A tyrosine, the only aromatic residue of the site, marked one end of the binding surface on the target, a bacterial YdcH family protein. From there the site ran along a helix, past exposed leucines set among lysines and aspartates, to a short loop.

Target sequence: MDMSAADPVRDELLKNNQEFRELVHQHEEHEKRLSELQHLSFPSDEEQLEETALKRQKLAIKDEIYAMMHHAQAGH

The starting design was an 89-residue minibinder that met this surface mainly through its second helix, helped by the following loop and the third helix.

Starting sequence: SPEEEERERLLKILEEIRAELIDLVDYADSIAPQLPEEKAKSIYLRLGLKLNRLDIGVRYAEMGDFDDAREEIASLRRGIKRIKAFIAS

Predicted complex (target, then binder):
């Protein structure tokens, strides 16, 4: 399943579903922090732990986004 | 299909990276008795985190999120280079 910005199911959910908008917002906040961590030349153990936790959280958010999109598509 | 071909390609790359990480764990096992305890702990922590990140990359490929799968692959390759440099430092 592709989460591209051109997906009409995604566009409909963004328009009509507050929970979906919150997930997309959380995804954007995780990407912002991940970008900061990924620019570090010599990240500490603590920064590597944080990066991994954020990557796991980002995956869980995307998994939920895809599940909502799939459910909306099946529901017609 | 192009999508299934790309998924298979990315999963094969991820399995090759897994093998490389496992080889690094074996190497760490061989040198850990010669290292300060805190450095050995840090090496194992970093390797464990990369194995966890590998599983994330695999999940993205399975889901068809190939952009994020490719991003994880690039990050894993950089991380392996950094772990090797850390071990050598």
């Amino acid at each position: 399943m592709d989460m591209s910005a051109a997906d009409p199911v995604r566009d409909e959910l963004l328009k009509n579903n507050q929970e979906f908008r919150e997930l997309v917002h959380q995804h954007e906040e995780h990407e912002k922090r991940l970008s900061e961590l990924q620019h570090l030349s010599f990240p500490s153990d603590e920064e590597q732990l944080e990066e991994t936790a954020l990557k796991r959280q980002k995956l869980a958010i995307k998994d939920e986004i895809y599940a909502m999109m799939h459910h909306a598509q099946a529901g017609h | 299909s192009p999508e299934e071909e790309e998924r298979e390609r990315l999963l094969k790359i991820l399995e090759e990276i897994r093998a490389e990480l496992i080889d690094l764990v074996d190497y760490a096992d061989s040198i850990a008795p010669q290292l300060p305890e805190e450095k050995a702990k840090s090496i194992y922590l970093r390797l464990g985190l990369k194995l966890n990140r590998l599983d994330i990359g695999v999940r993205y490929a399975e889901m068809g999120d190939f952009d994020d799968a490719r991003e994880e692959i690039a990050s894993l390759r950089r991380g392996i280079k950094r772990i090797k440099a850390f071990i050598a430092s």

All structures and binding outcomes here were predicted by computation, and none was measured in an experiment.

## Round 1: L54V

The binder's L54, in helix 2, had no steady contact with the target. Introduced into the starting design, L54V produced a large gain in predicted binding, and this variant became the best design so far.

The valine made no steady contact either, so the interface did not explain the gain. The smaller side chain may have changed how the binder's own helices fitted together.

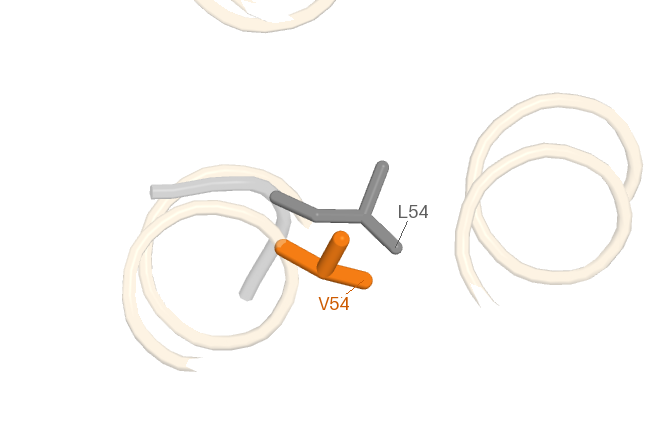
Close-up of L54V with the old side chain in gray and the new one in orange; target residues, otherwise blue, are too distant to be drawn. Each close-up shows one of several predicted models, with close polar atoms joined by dashes; the text follows the consensus of the predictions, so the two can differ.

## Round 2: Y60L

Late in helix 2, the binder's Y60 rested against the target's L59. Relative to the best design so far, Y60L made the modelled interaction much weaker, and the tyrosine stayed.

Leucine still reached the target's L59, and the binder's M63 added a contact with the target's K62. The contacts alone did not account for the loss, which suggested that the size or flat shape of the ring mattered beyond simple hydrophobicity.

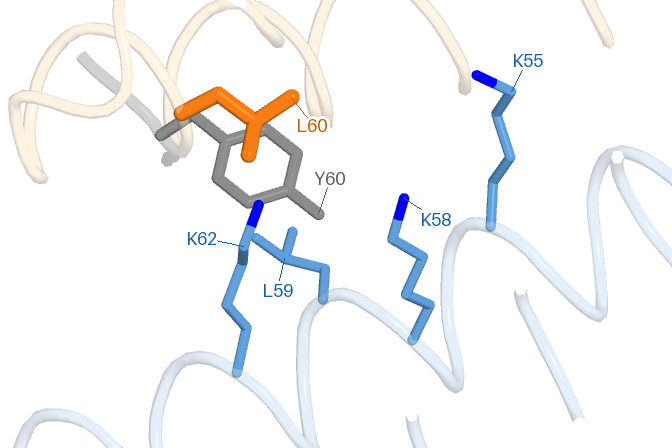
Y60L beside the target's K55, K58, L59 and K62.

## Round 3: R53V and R78K

The binder's R53, in helix 2, lay against the target's E51, T52 and K55. It formed a salt bridge to E51 and a hydrogen bond to T52, but also held its positive charge near that of K55. The binder's R78, in helix 3, had no steady target contact. Together, R53V and R78K were predicted to favor complex formation, and both were carried forward with L54V.

V53 touched only the target's K55, and K78 stayed off the interface. The binder's S75 gained a hydrogen bond to K55, while its N52 lost contact with the target's T52. Relief of repulsion near K55 may have outweighed the lost polar bonds, though neither mutation was tested alone.

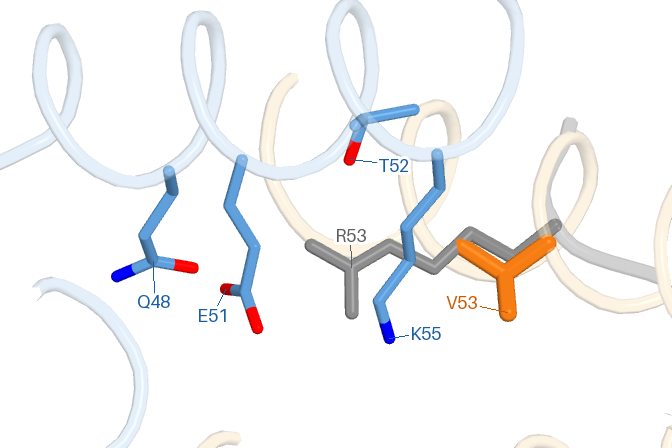
R53V with the target's Q48, E51, T52 and K55.

## Round 4: V53H

The binder's new V53 leaned on the target's K55. V53H left predicted affinity about as it was, and valine was retained.

Histidine kept that contact and hydrogen-bonded to the target's T52, which the binder's N52 also touched again. The bond from the binder's S75 to K55 disappeared, so gains and losses may have cancelled. Being mostly uncharged, histidine would also avoid arginine's repulsion.

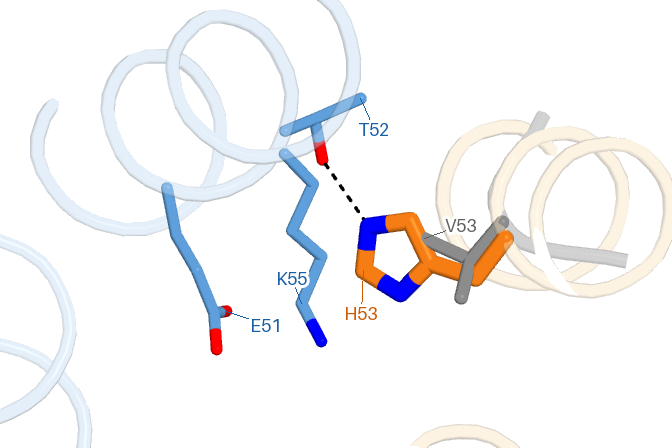
V53H near the target's E51, T52 and K55.

## Round 5: R46K and E72P

The binder's R46, in helix 2, formed a salt bridge with the target's D45 and touched its Q48. In helix 3, the binder's E72 lay along the target's K55 and paired with its charge. Introduced into the best design so far, R46K and E72P produced a large loss in computed binding and were dropped.

K46 kept the salt bridge but no longer reached Q48, and P72 had no steady target contact. Proline seemed the likelier cause, since it removed a charge pair and lacks the backbone hydrogen that a helix needs.

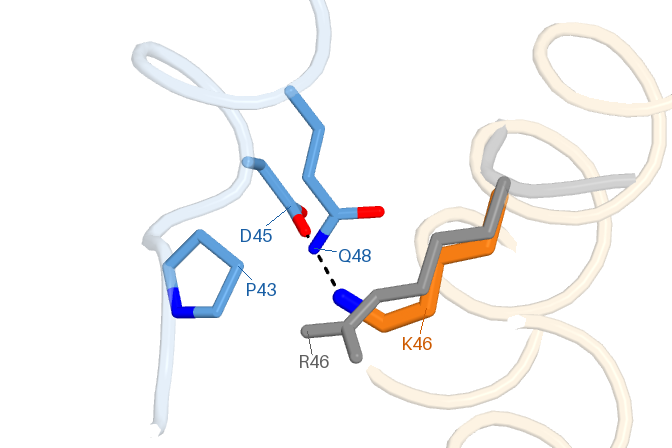
R46K with the target's P43, D45 and Q48.

## Round 6: V53N and M63R

The binder's V53 touched the target's K55, and its M63, at the end of helix 2, lay against the target's D63 and Y66. Relative to the best design so far, V53N with M63R made the predicted interaction weaker, and neither was kept.

N53 traded K55 for a hydrogen bond to the target's T52. R63 kept methionine's partners and added a salt bridge to D63. The cost of stripping water from more polar side chains may have exceeded what the new bonds returned, though the mutations could not be judged separately.

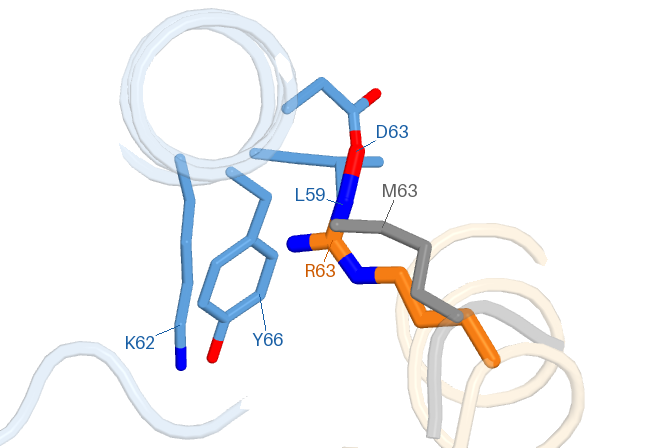
M63R among the target's L59, K62, D63 and Y66.

## Round 7: I43V

The binder's I43, in helix 2, made no lasting contact with the target. In the model, I43V left complex formation essentially unaffected, and it was not adopted.

Valine was also clear of the target, and the binder apparently tolerated a slightly shorter branched side chain here.

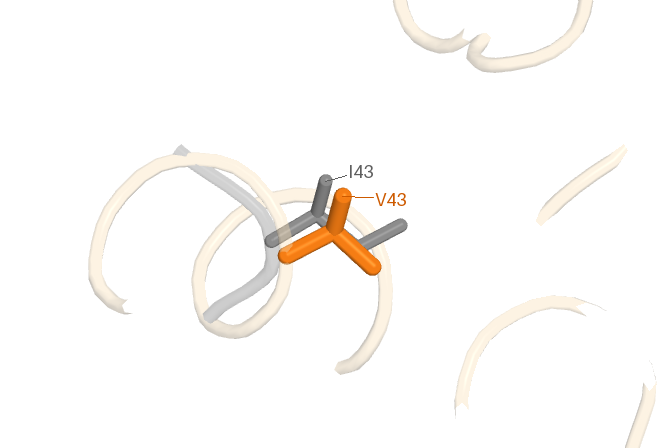
I43V, with no target residue near enough to be drawn.

## Round 8: L49A and D65Q

The binder's L49, in helix 2, nestled among the target's Q48, L49 and T52. The binder's loop residue D65 formed a salt bridge with the target's K62, and both touched and hydrogen-bonded to the target's Y66. L49A with D65Q weakened predicted affinity, and the pair was set aside.

A49 only grazed T52, while Q65 held Y66 but lost the salt bridge. The binder's M63 also parted from Y66, and its D68 from the target's K58. Lost hydrophobic bulk and lost charge pairing could each have contributed, and new hydrogen bonds to the target's P43 and Q48 apparently did not compensate.

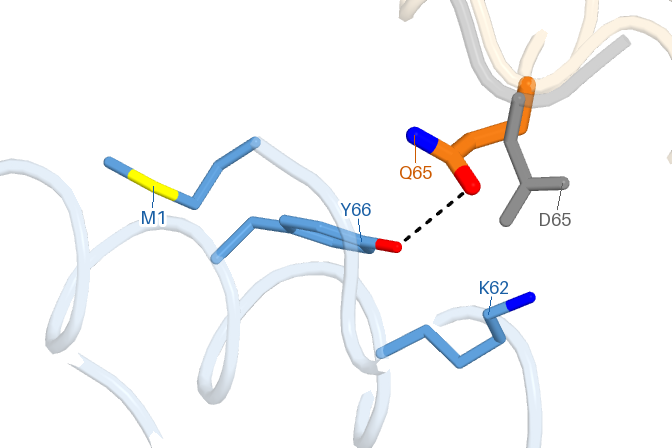
D65Q with the target's M1, K62 and Y66.

## Round 9: Y60A

The ring of the binder's Y60 sat against the target's L59. Introduced into the best design so far, Y60A produced a loss in predicted binding and was discarded.

Alanine made no steady target contact, and the binder's D68 lost its salt bridge to the target's K58. This fitted a need for the ring, although the contacts did not explain why alanine cost less than leucine had.

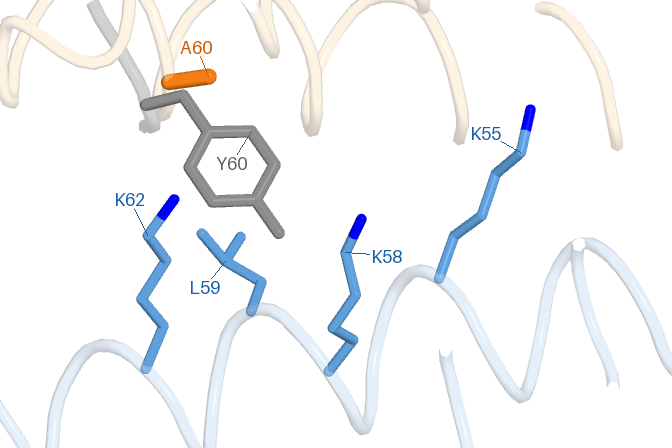
Y60A facing the target's K55, K58, L59 and K62.

## Round 10: R70E

The binder's R70, in helix 3, had no stable partner on the target. Relative to the best design so far, R70E made the computed interaction neither clearly stronger nor weaker, and arginine remained.

Glutamate found no partner either. The position was probably too far from the target's charges for the reversal to matter.

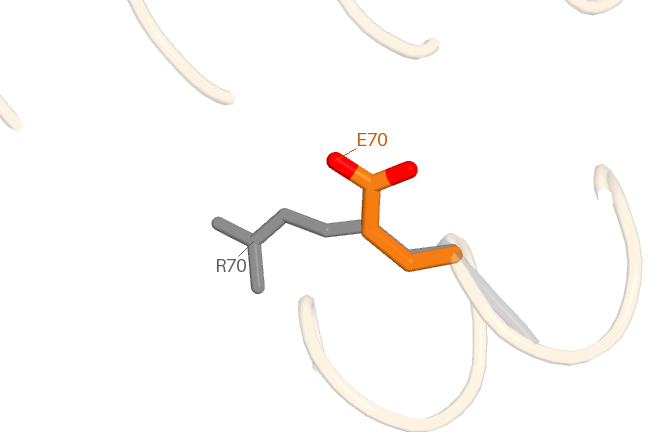
R70E, with no target residue within drawing distance.

## Round 11: M63Y and R82H

The binder's M63 contacted the target's D63 and Y66. Its R82, in helix 3, hydrogen-bonded to the backbone of the target's loop at L40 and S41. M63Y with R82H was predicted to disfavor complex formation, and neither was carried forward.

Y63 kept methionine's contacts, reached the target's L59 and hydrogen-bonded to D63. H82 merely brushed S41, and the salt bridge from the binder's D68 to the target's K58 was lost. Histidine may have been too short to hold the loop, but a cost from the bulky tyrosine could not be excluded.

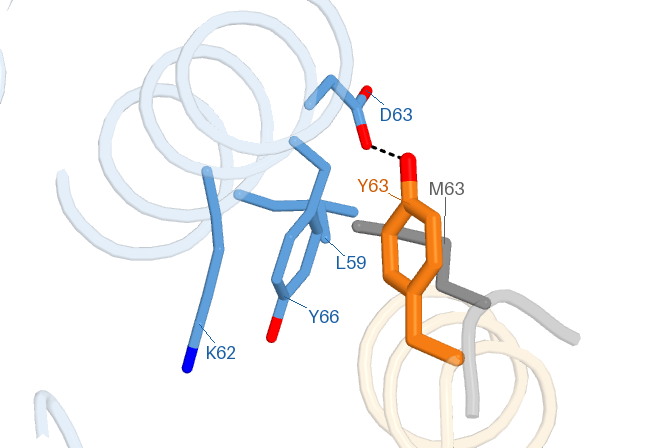
M63Y among the target's L59, K62, D63 and Y66.

## Round 12: R46M and E71D

The binder's R46 paired with the target's D45 and touched its Q48, while the binder's E71, in helix 3, just skimmed the target's K58. R46M with E71D left expected affinity about the same, and the pair was not kept.

M46 retained the Q48 contact without the salt bridge, and D71 had no steady target contact. The charge pair with D45 therefore looked dispensable, unless the two mutations had offset each other.

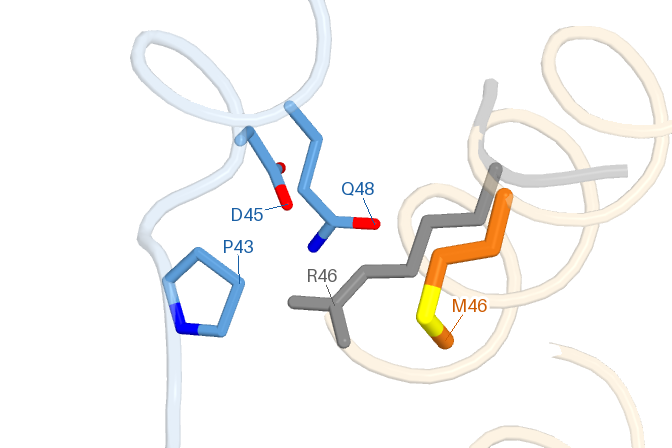
R46M beside the target's P43, D45 and Q48.

## Round 13: S42H

Early in helix 2, the binder's S42 hydrogen-bonded to the target's D45. Introduced into the best design so far, S42H produced no net change in modelled binding, so serine stayed.

Histidine preserved the hydrogen bond and also lay against D45, while the binder's D68 came near the like-charged E31 of the target. This edge of the interface seemed to have room for a larger residue without rewarding it.

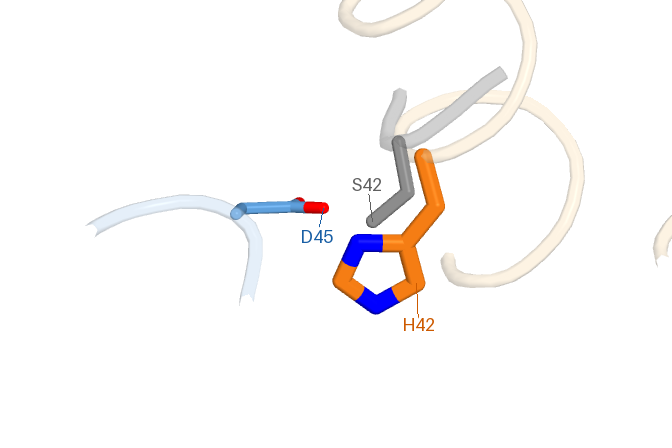
S42H next to the target's D45.

## Round 14: R18L

The binder's R18 sat in helix 1, with no steady target contact. Relative to the best design so far, R18L made the predicted interaction neither stronger nor weaker to any clear degree, and it was not adopted.

Leucine also stayed off the interface. Elsewhere, the binder's N52 touched the target's T52 and the binder's D55 formed a salt bridge with the target's R56, so added contacts did not necessarily mean a better prediction.

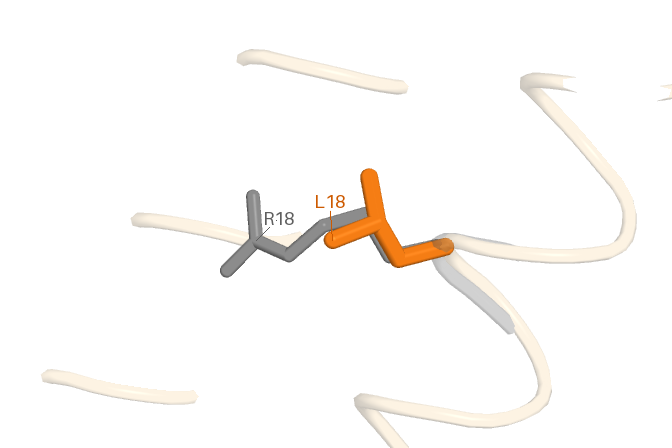
R18L, with no target residue close enough to appear.

## Round 15: Y60R

The binder's Y60 covered the target's L59, a hydrophobic spot flanked by lysines. Y60R greatly weakened predicted affinity and was rejected.

Arginine still touched L59, but it brought a positive charge close to the target's K58 and K62, and the binder's D68 lost its salt bridge to K58. Repulsion probably added to the cost of removing the ring.

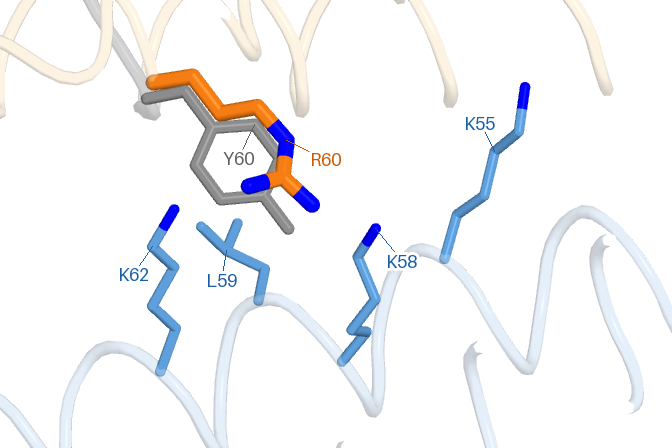
Y60R with the target's K55, K58, L59 and K62.

## Round 16: S42Y

The hydroxyl of the binder's S42 was hydrogen-bonded to the target's D45. S42Y was computed to leave complex formation about unchanged, and serine was again retained.

Tyrosine made only glancing contact with D45, and the binder's L45 slipped off the target's L49. Meanwhile the binder's R46 bonded to the backbone of the target's P43, and the binder's Y60 reached the target's K62. The serine's hydrogen bond appeared to be minor or easily compensated.

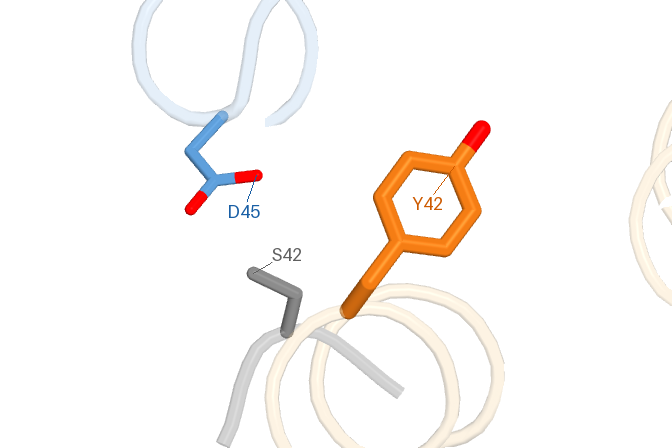
S42Y beside the target's D45.

## Round 17: L49P and M63E

The binder's L49 sat among the target's Q48, L49 and T52, and the binder's M63 lay against the target's D63 and Y66. Introduced into the best design so far, L49P and M63E produced a large loss in predicted binding and were dropped.

P49 touched only T52, and E63 replaced methionine's contacts with a negative charge beside D63. The binder's D65 lost hold of Y66, and its D68 of the target's K58. A distorted helix 2 and charge repulsion were both plausible causes, and this round did not separate them.

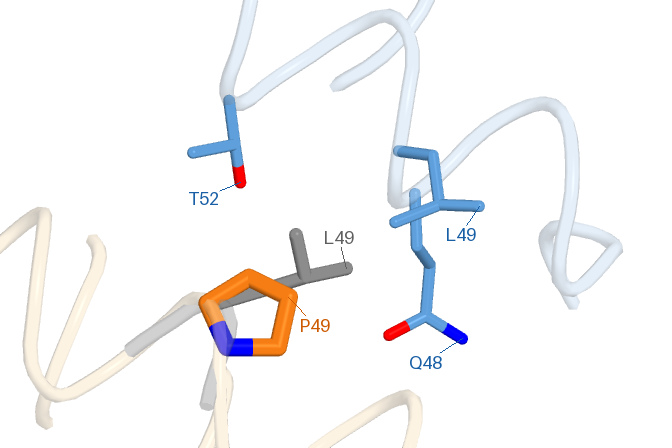
The binder's L49P with the target's Q48, L49 and T52.

## Round 18: R46G and E72R

The binder's R46 paired with the target's D45 and touched its Q48, and the binder's E72 paired with the target's K55. Relative to the best design so far, R46G with E72R made the modelled interaction much weaker, and neither was kept.

The variant could not be placed reliably on the target, so its contacts were unknown. Arginine would be expected to repel K55 and glycine to loosen helix 2, but both were inferences from chemistry alone.

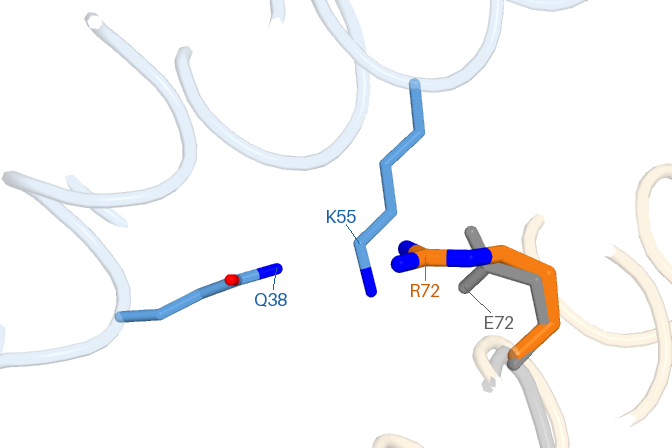
E72R, with the variant laid onto the earlier design's pose, near the target's Q38 and K55.

## Round 19: S42N and E72N

The binder's S42 hydrogen-bonded to the target's D45, and its E72 lay against the target's K55 in a salt bridge. S42N with E72N weakened computed affinity, and the best design so far stood.

Each asparagine scarcely reached the old partner, and the binder's L45 lost contact with the target's L49. Since position 42 had tolerated histidine and tyrosine, the missing charge at position 72 was the likelier cause, although it was not tested alone.

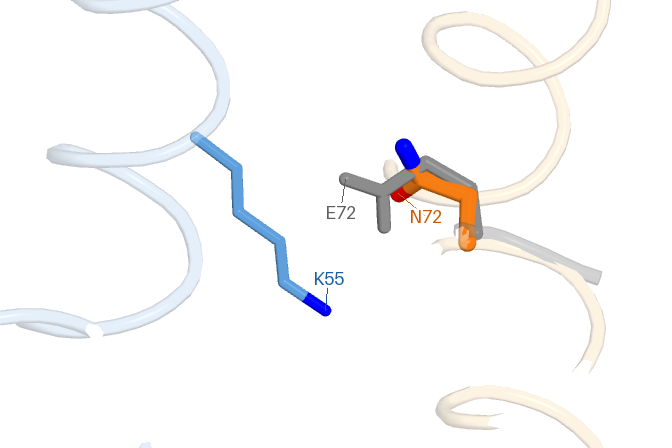
E72N next to the target's K55.

## The best design and what the predictions favored

The best design overall came from round 3 and carried R53V, L54V and R78K. It was predicted to bind far better than the start, with a confidently modelled interface.

Final sequence: SPEEEERERLLKILEEIRAELIDLVDYADSIAPQLPEEKAKSIYLRLGLKLNVVDIGVRYAEMGDFDDAREEIASLRKGIKRIKAFIAS

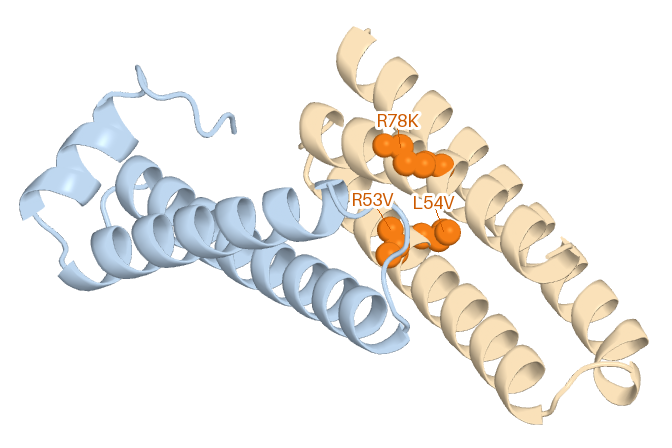
The whole final complex, with the target in pale blue, the binder in pale orange and the side chains that differ from the start as orange spheres.

The predictions favored a hydrophobic stripe along the binder's helix 2. The clearest case was Y60 over the target's L59, where leucine, alanine and arginine all did worse. Paired mutations also supported leucine at binder position 49 and methionine at 63, along with valine at 53, where histidine served equally well. Valine at 54 was strongly favored over leucine despite having no steady target contact.

Beside that stripe, the predictions favored acidic binder residues facing the target's lysines: E72 toward K55, D65 toward K62, and D68 toward K58 and K62. The binder's R82 reached the backbone of the target's loop. The evidence for E72, D65 and R82 came from paired mutations, and D68, like the binder's contacting L45, I56 and R59, was never varied.

Binder positions 18, 42, 43 and 70 tolerated single substitutions, and 46 and 71 tolerated a joint change. The changes to avoid, as far as the predictions showed, were removing the ring at position 60, putting proline or possibly glycine into the contacting helices, and placing like charges near the target's K55, K58, K62 or D63.